The target is the ProQ/FINO family protein from Yersinia.

Target sequence: MSIMQGDWPALFNSQQPRLMTINIREDFYHDTERRALPLSHKVLCRCLRAITRSPNYLSQILMDAPRYDLDGVAHGQVTGQEYQYALECLAKMN

Starting nanobody (VHH), numbered sequentially along the chain: QVQLVESGGGSVQAGGSLRLSCAASGSISDIEVYGWFRQAPGKEREGVAALLTIGGSTYYADSVKGRFTVSLDNAKNTVYLQMNSLKPEDTALYYCAADQTPLTRNLLSTGYAYWGQGTQVTVSA

Predicted starting complex, target first:
């Protein structure tokens, strides 16, 4: 998370990362290339995996919760399938 | 890295069945979703089915719901696609794909991190 806070503060400037839009990984890839940031796709994927698997992120995946793009603009909502997957991930951690 | 090797493709008459296999190897402990995709000649690659490794939840394209079933054998690290009631429009090169961050993607979109070489399925009228 700390690696990404400086480059995408609209998503990572809080104690808790915001729920991200579906397909945001491709947006990170494109934005990294456009801005010539020193972040590989491999590093981005590892960071995203760590963030999205964290209890702090998973606990926010509630029915109809809004999702946010790189600029902090709300696009889309949590679906029942996404909510169920989050519950399954949290249960496996215990 | 992750290697994916598909098998089980072939030719079958309409109404028939085939089962595709995808053997996964390498650094697979971080894989959280497997997907099946297909590409017909002259068309874009499209998502067919996806399976989440935690909980086993499955997702299907509308065109294959009720006919195709995706499953995972954890002991063999092998993903299957059972294809029943096959139609000529199912003719395509079928790809297995794997990804680490399913919560940041559309499970039927082509943005998966790892891909196999594909196996051909041909359905004759």
């Amino acid at each position: 998370m700390s690696i990404m806070q400086g480059d995408w503060p609209a998503l990572f400037n809080s104690q808790q990362p915001r729920l991200m839009t579906i397909n945001i990984r491709e947006d990170f890839y494109h934005d990294t290339e456009r801005r010539a940031l020193p972040l590989s796709h491999k590093v981005l994927c590892r960071c995203l995996r760590a963030i999205t698997r964290s209890p702090n992120y998973l606990s926010q995946i509630l029915m109809d919760a809004p999702r946010y793009d790189l600029d902090g603009v709300a696009h889309g909502q949590v679906t029942g399938q996404e909510y169920q997957y989050a519950l399954e991930c949290l249960a496996k951690m215990n | 890295q992750v290697q994916l090797v598909e098998s089980g493709g072939g030719s079958v008459q309409a109404g028939g069945s085939l089962r595709l296999s995808c053997a996964a190897s390498g650094s697979i402990s971080d894989i959280e979703v497997y997907g099946w995709f297909r590409q017909a000649p002259g068309k874009e690659r499209e998502g067919v089915a996806a399976l989440l490794t935690i909980g086993g939840s499955t997702y299907y394209a509308d065109s294959v719901k009720g006919r195709f079933t995706v499953s995972l054998d954890n002991a063999k690290n092998t993903v299957y696609l059972q294809m029943n009631s096959l139609k000529p429009e199912d003719t395509a090169l079928y790809y297995c794909a794997a990804d680490q961050t399913p919560l940041t993607r559309n499970l039927l979109s082509t943005g998966y991190a790892y891909w196999g070489q594909g196996t051909q399925v041909t359905v004759s009228a």

All structures and outcomes here are computed rather than measured, so read each effect on binding as a prediction.

## Mutant 1: L103I

The predicted effect of L103I on binding is negative relative to the template, the best design so far, which only an improved mutant replaces. In the binder's CDR3 loop, L103 rests against target residues T52, I61 and Y85, whereas the mutant has no reliable bound pose. Isoleucine is also hydrophobic but branches closer to the backbone, so shape probably matters here.

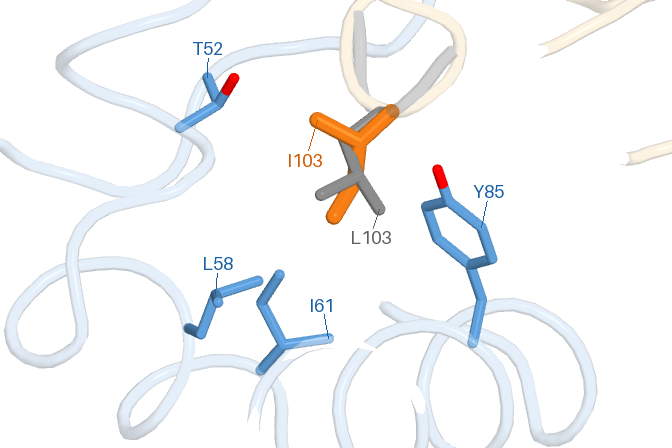
L103I, with the old side chain in gray, the new one in orange, and target residues T52, L58, I61 and Y85 in blue. These views use one predicted model apiece and draw its polar contacts as dashes; some don't hold up in repeat predictions, and the text doesn't count them.

## Mutant 2: N106F

Should N106F be made in CDR3, recognition of the target is expected to deteriorate. Binder N106 forms a backbone hydrogen bond with target N23, but the mutant cannot be placed with confidence. The bulky ring may disturb this stretch of the loop.

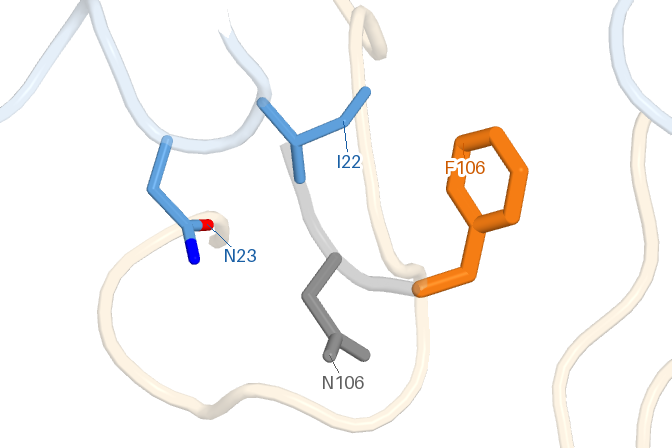
N106F laid onto the template's pose, beside target I22 and N23.

## Mutant 3: E32N

Adding E32N to the binder should make modelled binding weaker. E32, in CDR1, forms salt bridges with target R49 and R53, lies against R53 and hydrogen-bonds to Y85. With asparagine the pose becomes uncertain, plausibly because a shorter, neutral side chain cannot replace that charge pairing.

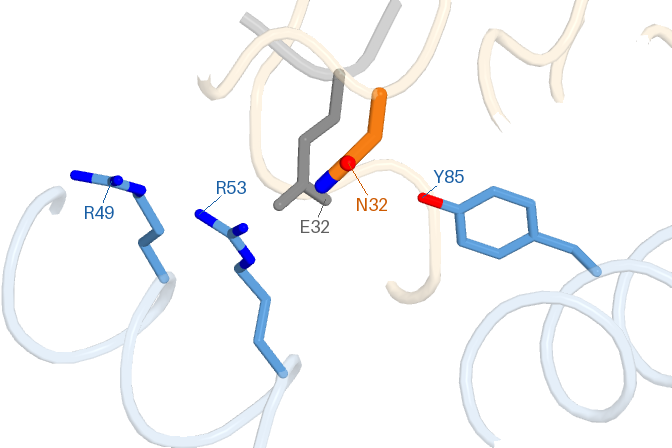
E32N with target R49, R53 and Y85.

## Mutant 4: Y59I

The prediction for Y59I on the target: probable improvement. This CDR2 position touches target Q81 as either tyrosine or isoleucine. The differences lie elsewhere: binder L103 leaves target T52, gaining contact with E82 and a backbone hydrogen bond to R67. The smaller side chain may let the binder settle differently. Y59I enters the template.

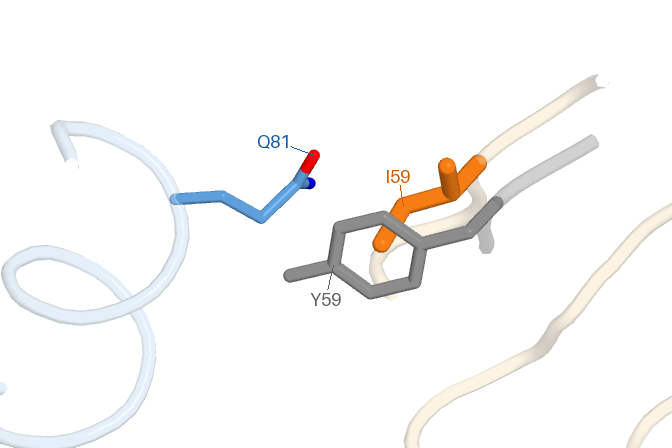
Y59I beside target Q81.

## Mutant 5: I54G

For the I54G mutant, predicted affinity relative to the template falls sharply. I54, in CDR2, lies against Y85, E88, C89 and K92 on a target helix. Glycine has no side chain to cover this surface and makes the loop more flexible, which may explain why no dependable pose remains.

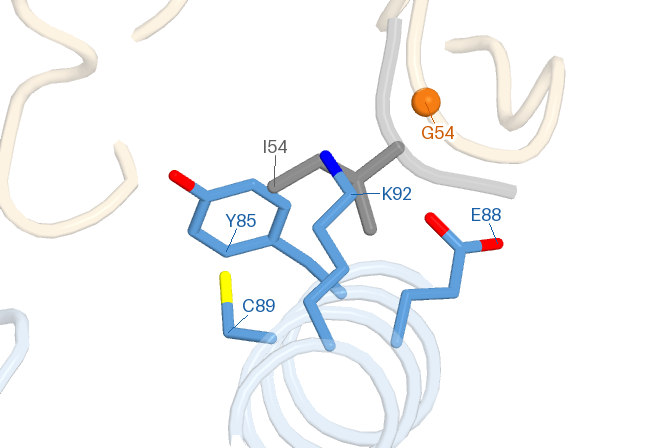
I54G with target Y85, E88, C89 and K92.

## Mutant 6: Q100D

If Q100D is introduced into CDR3, binding is predicted to weaken. Glutamine only grazes target R49, while aspartate presses against it, forms a salt bridge with it and makes a backbone hydrogen bond to R53. Binder D30 trades its packing against R49 for a salt bridge and backbone hydrogen bond with R53, and binder N106 regains its bond to target N23.

However, binder L103 loses its contacts with target R67 and E82. That cost may outweigh the attractive new charge pairs.

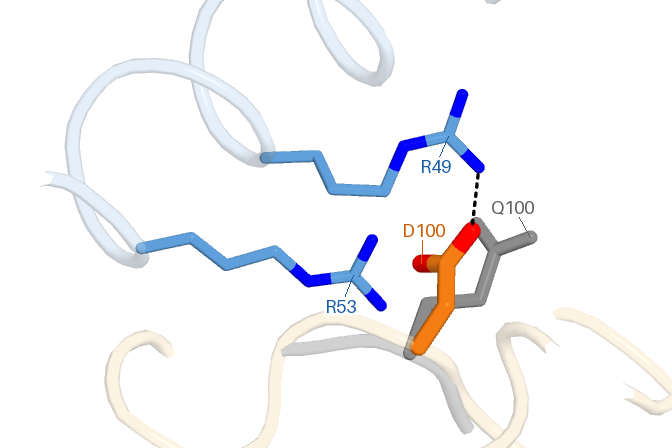
Q100D with target R49 and R53.

## Mutant 7: G111E

The computed effect of G111E on binding is strongly negative. G111, in CDR3, makes a backbone hydrogen bond to target R25, and the mutant has no well-defined placement. Although glutamate could in principle pair with that arginine, the site may need glycine's small size or backbone freedom.

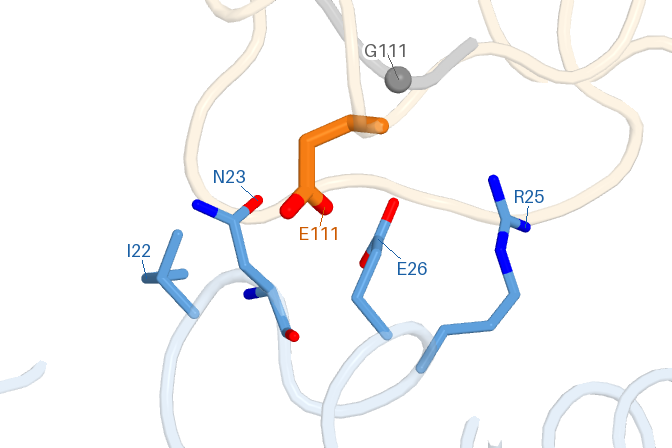
G111E laid onto the template's pose, with target I22, N23, R25 and E26.

## Mutant 8: R105W

Should R105W be made, predicted recognition deteriorates greatly. R105, in CDR3, hydrogen-bonds to target N23 and forms a salt bridge with E26, though it also sits near the positive charge of R25. Tryptophan gives up the charge and adds a broad, rigid ring that may fit poorly. No convincing pose emerges.

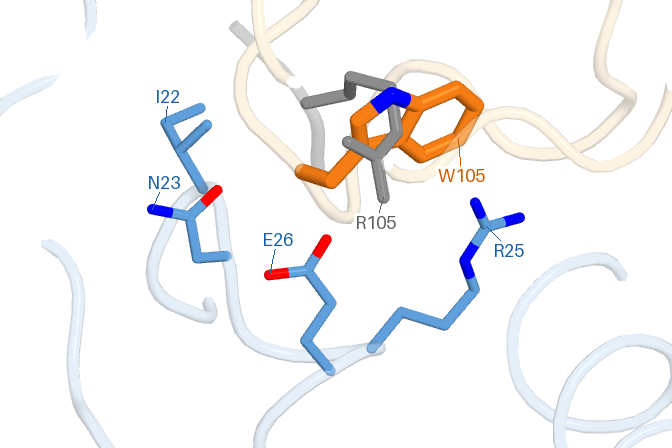
R105W with target I22, N23, R25 and E26.

## Mutant 9: S57L

Adding S57L to CDR2 is expected to make binding much weaker. Serine only brushes target Q81, yet with leucine the binder's placement becomes unreliable. So faint a contact does not explain so large a loss, though there may be too little room for leucine.

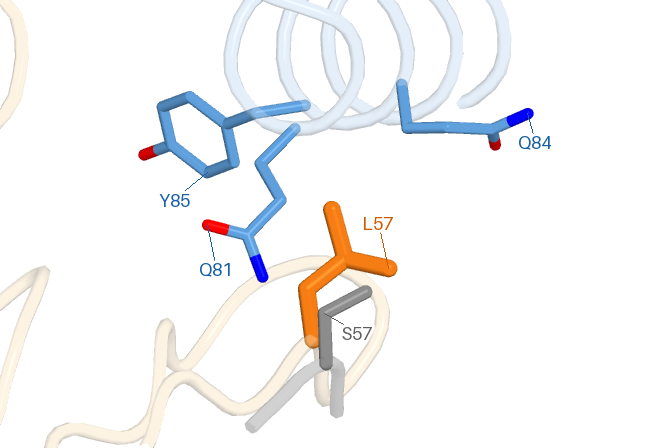
S57L near target Q81, Q84 and Y85.

## Mutant 10: L103R

The prediction for L103R on the target: probable severe impairment. In this template, L103 sits against target E82 and Y85 and makes a backbone hydrogen bond to R67. The mutant yields no trustworthy pose, perhaps because a long, charged side chain is costly to bury where leucine fits.

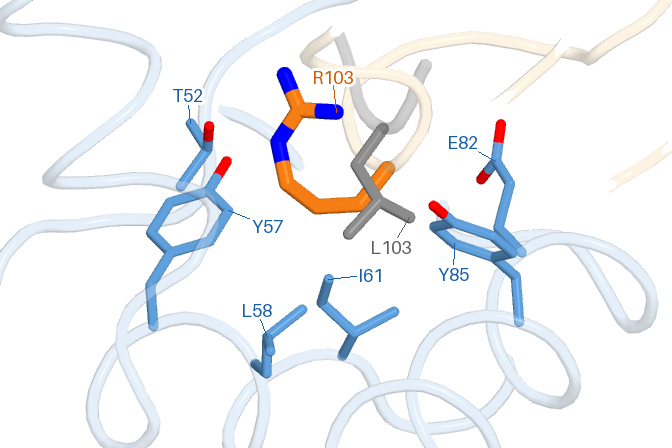
L103R with target T52, Y57, L58, I61, E82 and Y85.

## Mutant 11: T101I

For the T101I mutant, computed affinity relative to the template falls. T101, in CDR3, hydrogen-bonds to target R25 and touches L48 and R49. Isoleucine keeps that packing and extends it to C45 and T52, but loses the hydrogen bond. Binder L103 also shifts from target E82 toward T52. The extra packing apparently fails to offset these changes.

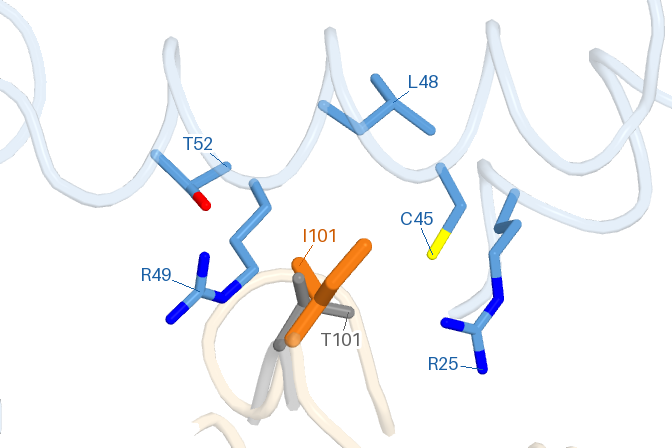
T101I with target R25, C45, L48, R49 and T52.

## Mutant 12: T58F

If T58F is introduced into CDR2, binding is expected to weaken. Threonine makes marginal contact with target Q81, and phenylalanine finds no consistent partner. Binder L103 meanwhile loses its hold on target R67 and E82, suggesting an indirect effect on how the binder sits.

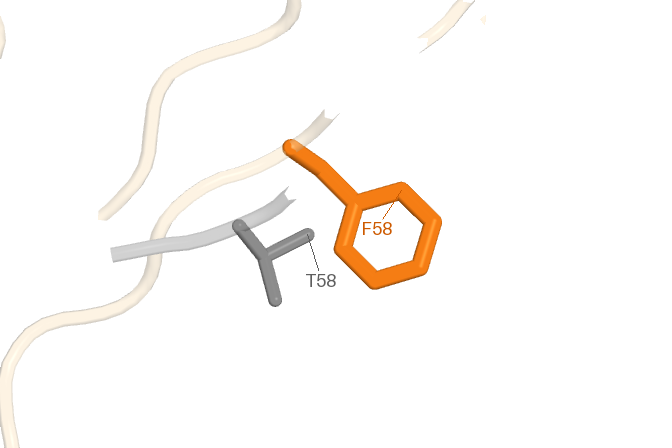
T58F, with no target residue close enough to be drawn.

## Mutant 13: T104L

The predicted effect of T104L on binding is positive. T104, in CDR3, contacts target M20 and I24, and its backbone hydrogen-bonds to the backbone of N23. Leucine preserves all of this and also reaches L48 and T52, while binder E32 regains its salt bridge with target R49. The larger nonpolar side chain probably fills a mostly hydrophobic patch more completely. T104L joins Y59I in the template.

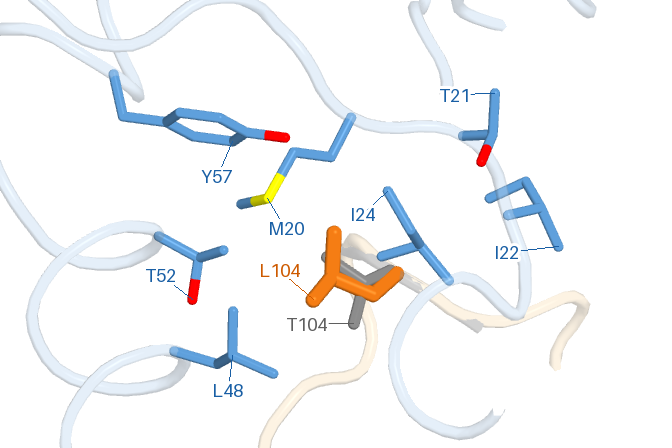
T104L with target M20, T21, I22, I24, L48, T52 and Y57.

## Mutant 14: L103R with L104 present

Should L103R be made in the updated template, recognition is again predicted to deteriorate greatly. Leucine's contacts with target I61, E82, Y85 and R67 disappear. Arginine instead lies against T52 and L58 and hydrogen-bonds to the T52 backbone, bringing its charge close to target R53. Binder E32 also loses its salt bridge with target R49. Lost packing and charge repulsion are likely contributors.

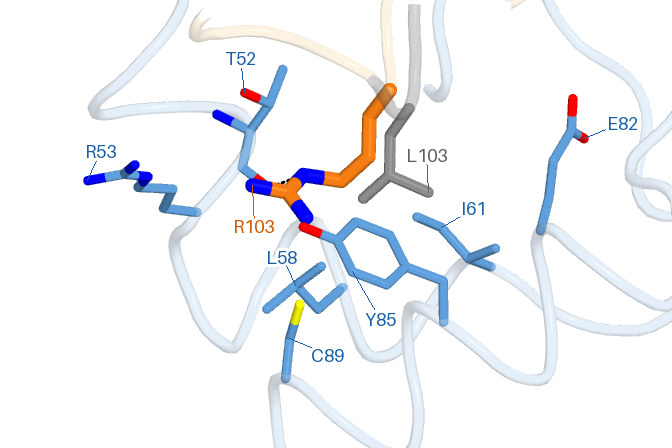
L103R with target T52, R53, L58, I61, E82, Y85 and C89.

## Mutant 15: Q100D with L104 present

Adding Q100D to this template should make modelled binding tighter. Glutamine only skims target R25, C45 and R49. As in mutant 6, aspartate packs and pairs with R49 and makes a backbone hydrogen bond to R53, and binder D30 gains its bonds to R53. Binder E32 gives up its salt bridge with R49.

This time binder L103 keeps its contacts with target R67 and E82. The two templates differ only by T104L, so L104 may steady the loop enough for the new charge pairs to pay off. Q100D is carried forward.

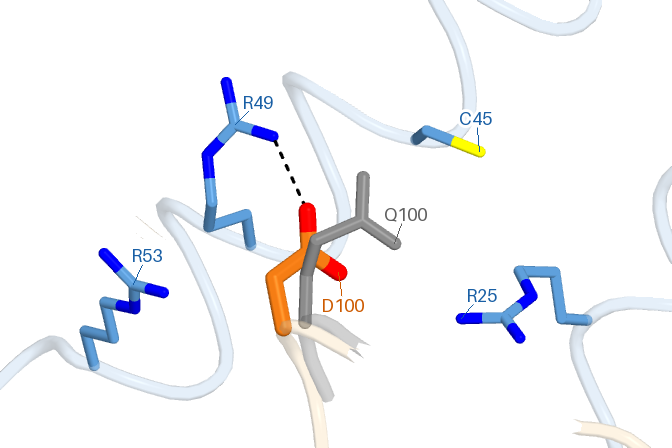
Q100D with target R25, C45, R49 and R53.

## Mutant 16: R105I

The prediction for R105I on the target: probable improvement. Arginine's bonds to target N23 and E26 are lost, and isoleucine only lightly touches I22, N23 and R25. Binder T101 gains contact with target T52 while losing R49 and its hydrogen bond to R25.

Relief of repulsion from R25 may help, but tryptophan also removes the charge and fares badly in an earlier template. Isoleucine's compact shape, or the intervening substitutions, probably matters too. R105I is kept.

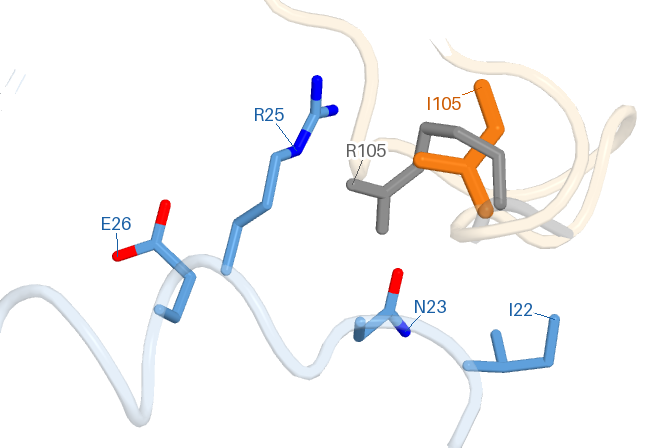
R105I with target I22, N23, R25 and E26.

## What the target wants

The best design combines Y59I, Q100D, T104L and R105I. It has a confidently modelled interface and is predicted to bind far better than the starting nanobody.

Final sequence: QVQLVESGGGSVQAGGSLRLSCAASGSISDIEVYGWFRQAPGKEREGVAALLTIGGSTIYADSVKGRFTVSLDNAKNTVYLQMNSLKPEDTALYYCAADDTPLLINLLSTGYAYWGQGTQVTVSA

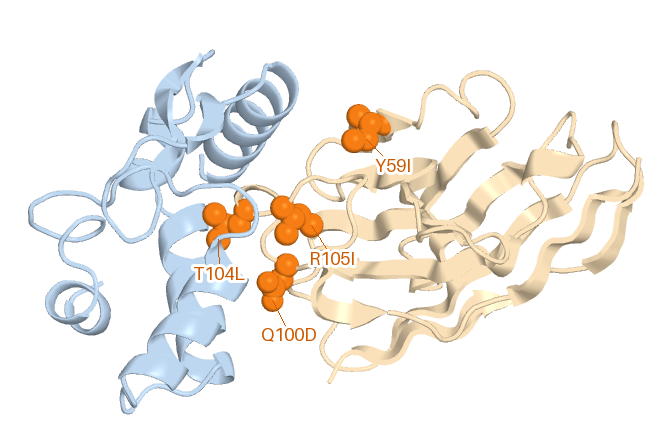
The whole final complex, with the target in pale blue, the binder in pale orange and the side chains from Y59I, Q100D, T104L and R105I as orange spheres.

The predictions favor acidic side chains facing the target's arginines: binder D30 and E32 pair with R53, D100 with R49, and D99 with R25. The benefit of D100 appears only once L104 is present, so a rejected substitution can deserve another try when its surroundings change.

They also favor nonpolar side chains of a particular shape. Binder L52, I54, P102 and L103 gather around target Y85, while binder L104 covers target M20, I24, L48 and T52. Backbone hydrogen bonds tie binder L103, L104 and G111 to target R67, N23 and R25, respectively. At the margins, isoleucine is preferred at binder positions 59 and 105.

In the binder, the predictions argue against removing the charge at 32 or the side chain at 54, and against replacing L103 with isoleucine or arginine. They also disfavor the bulkier residues tried at 57, 58, 101, 106 and 111, and tryptophan at 105. New contacts look most promising when they leave L103 seated against the target.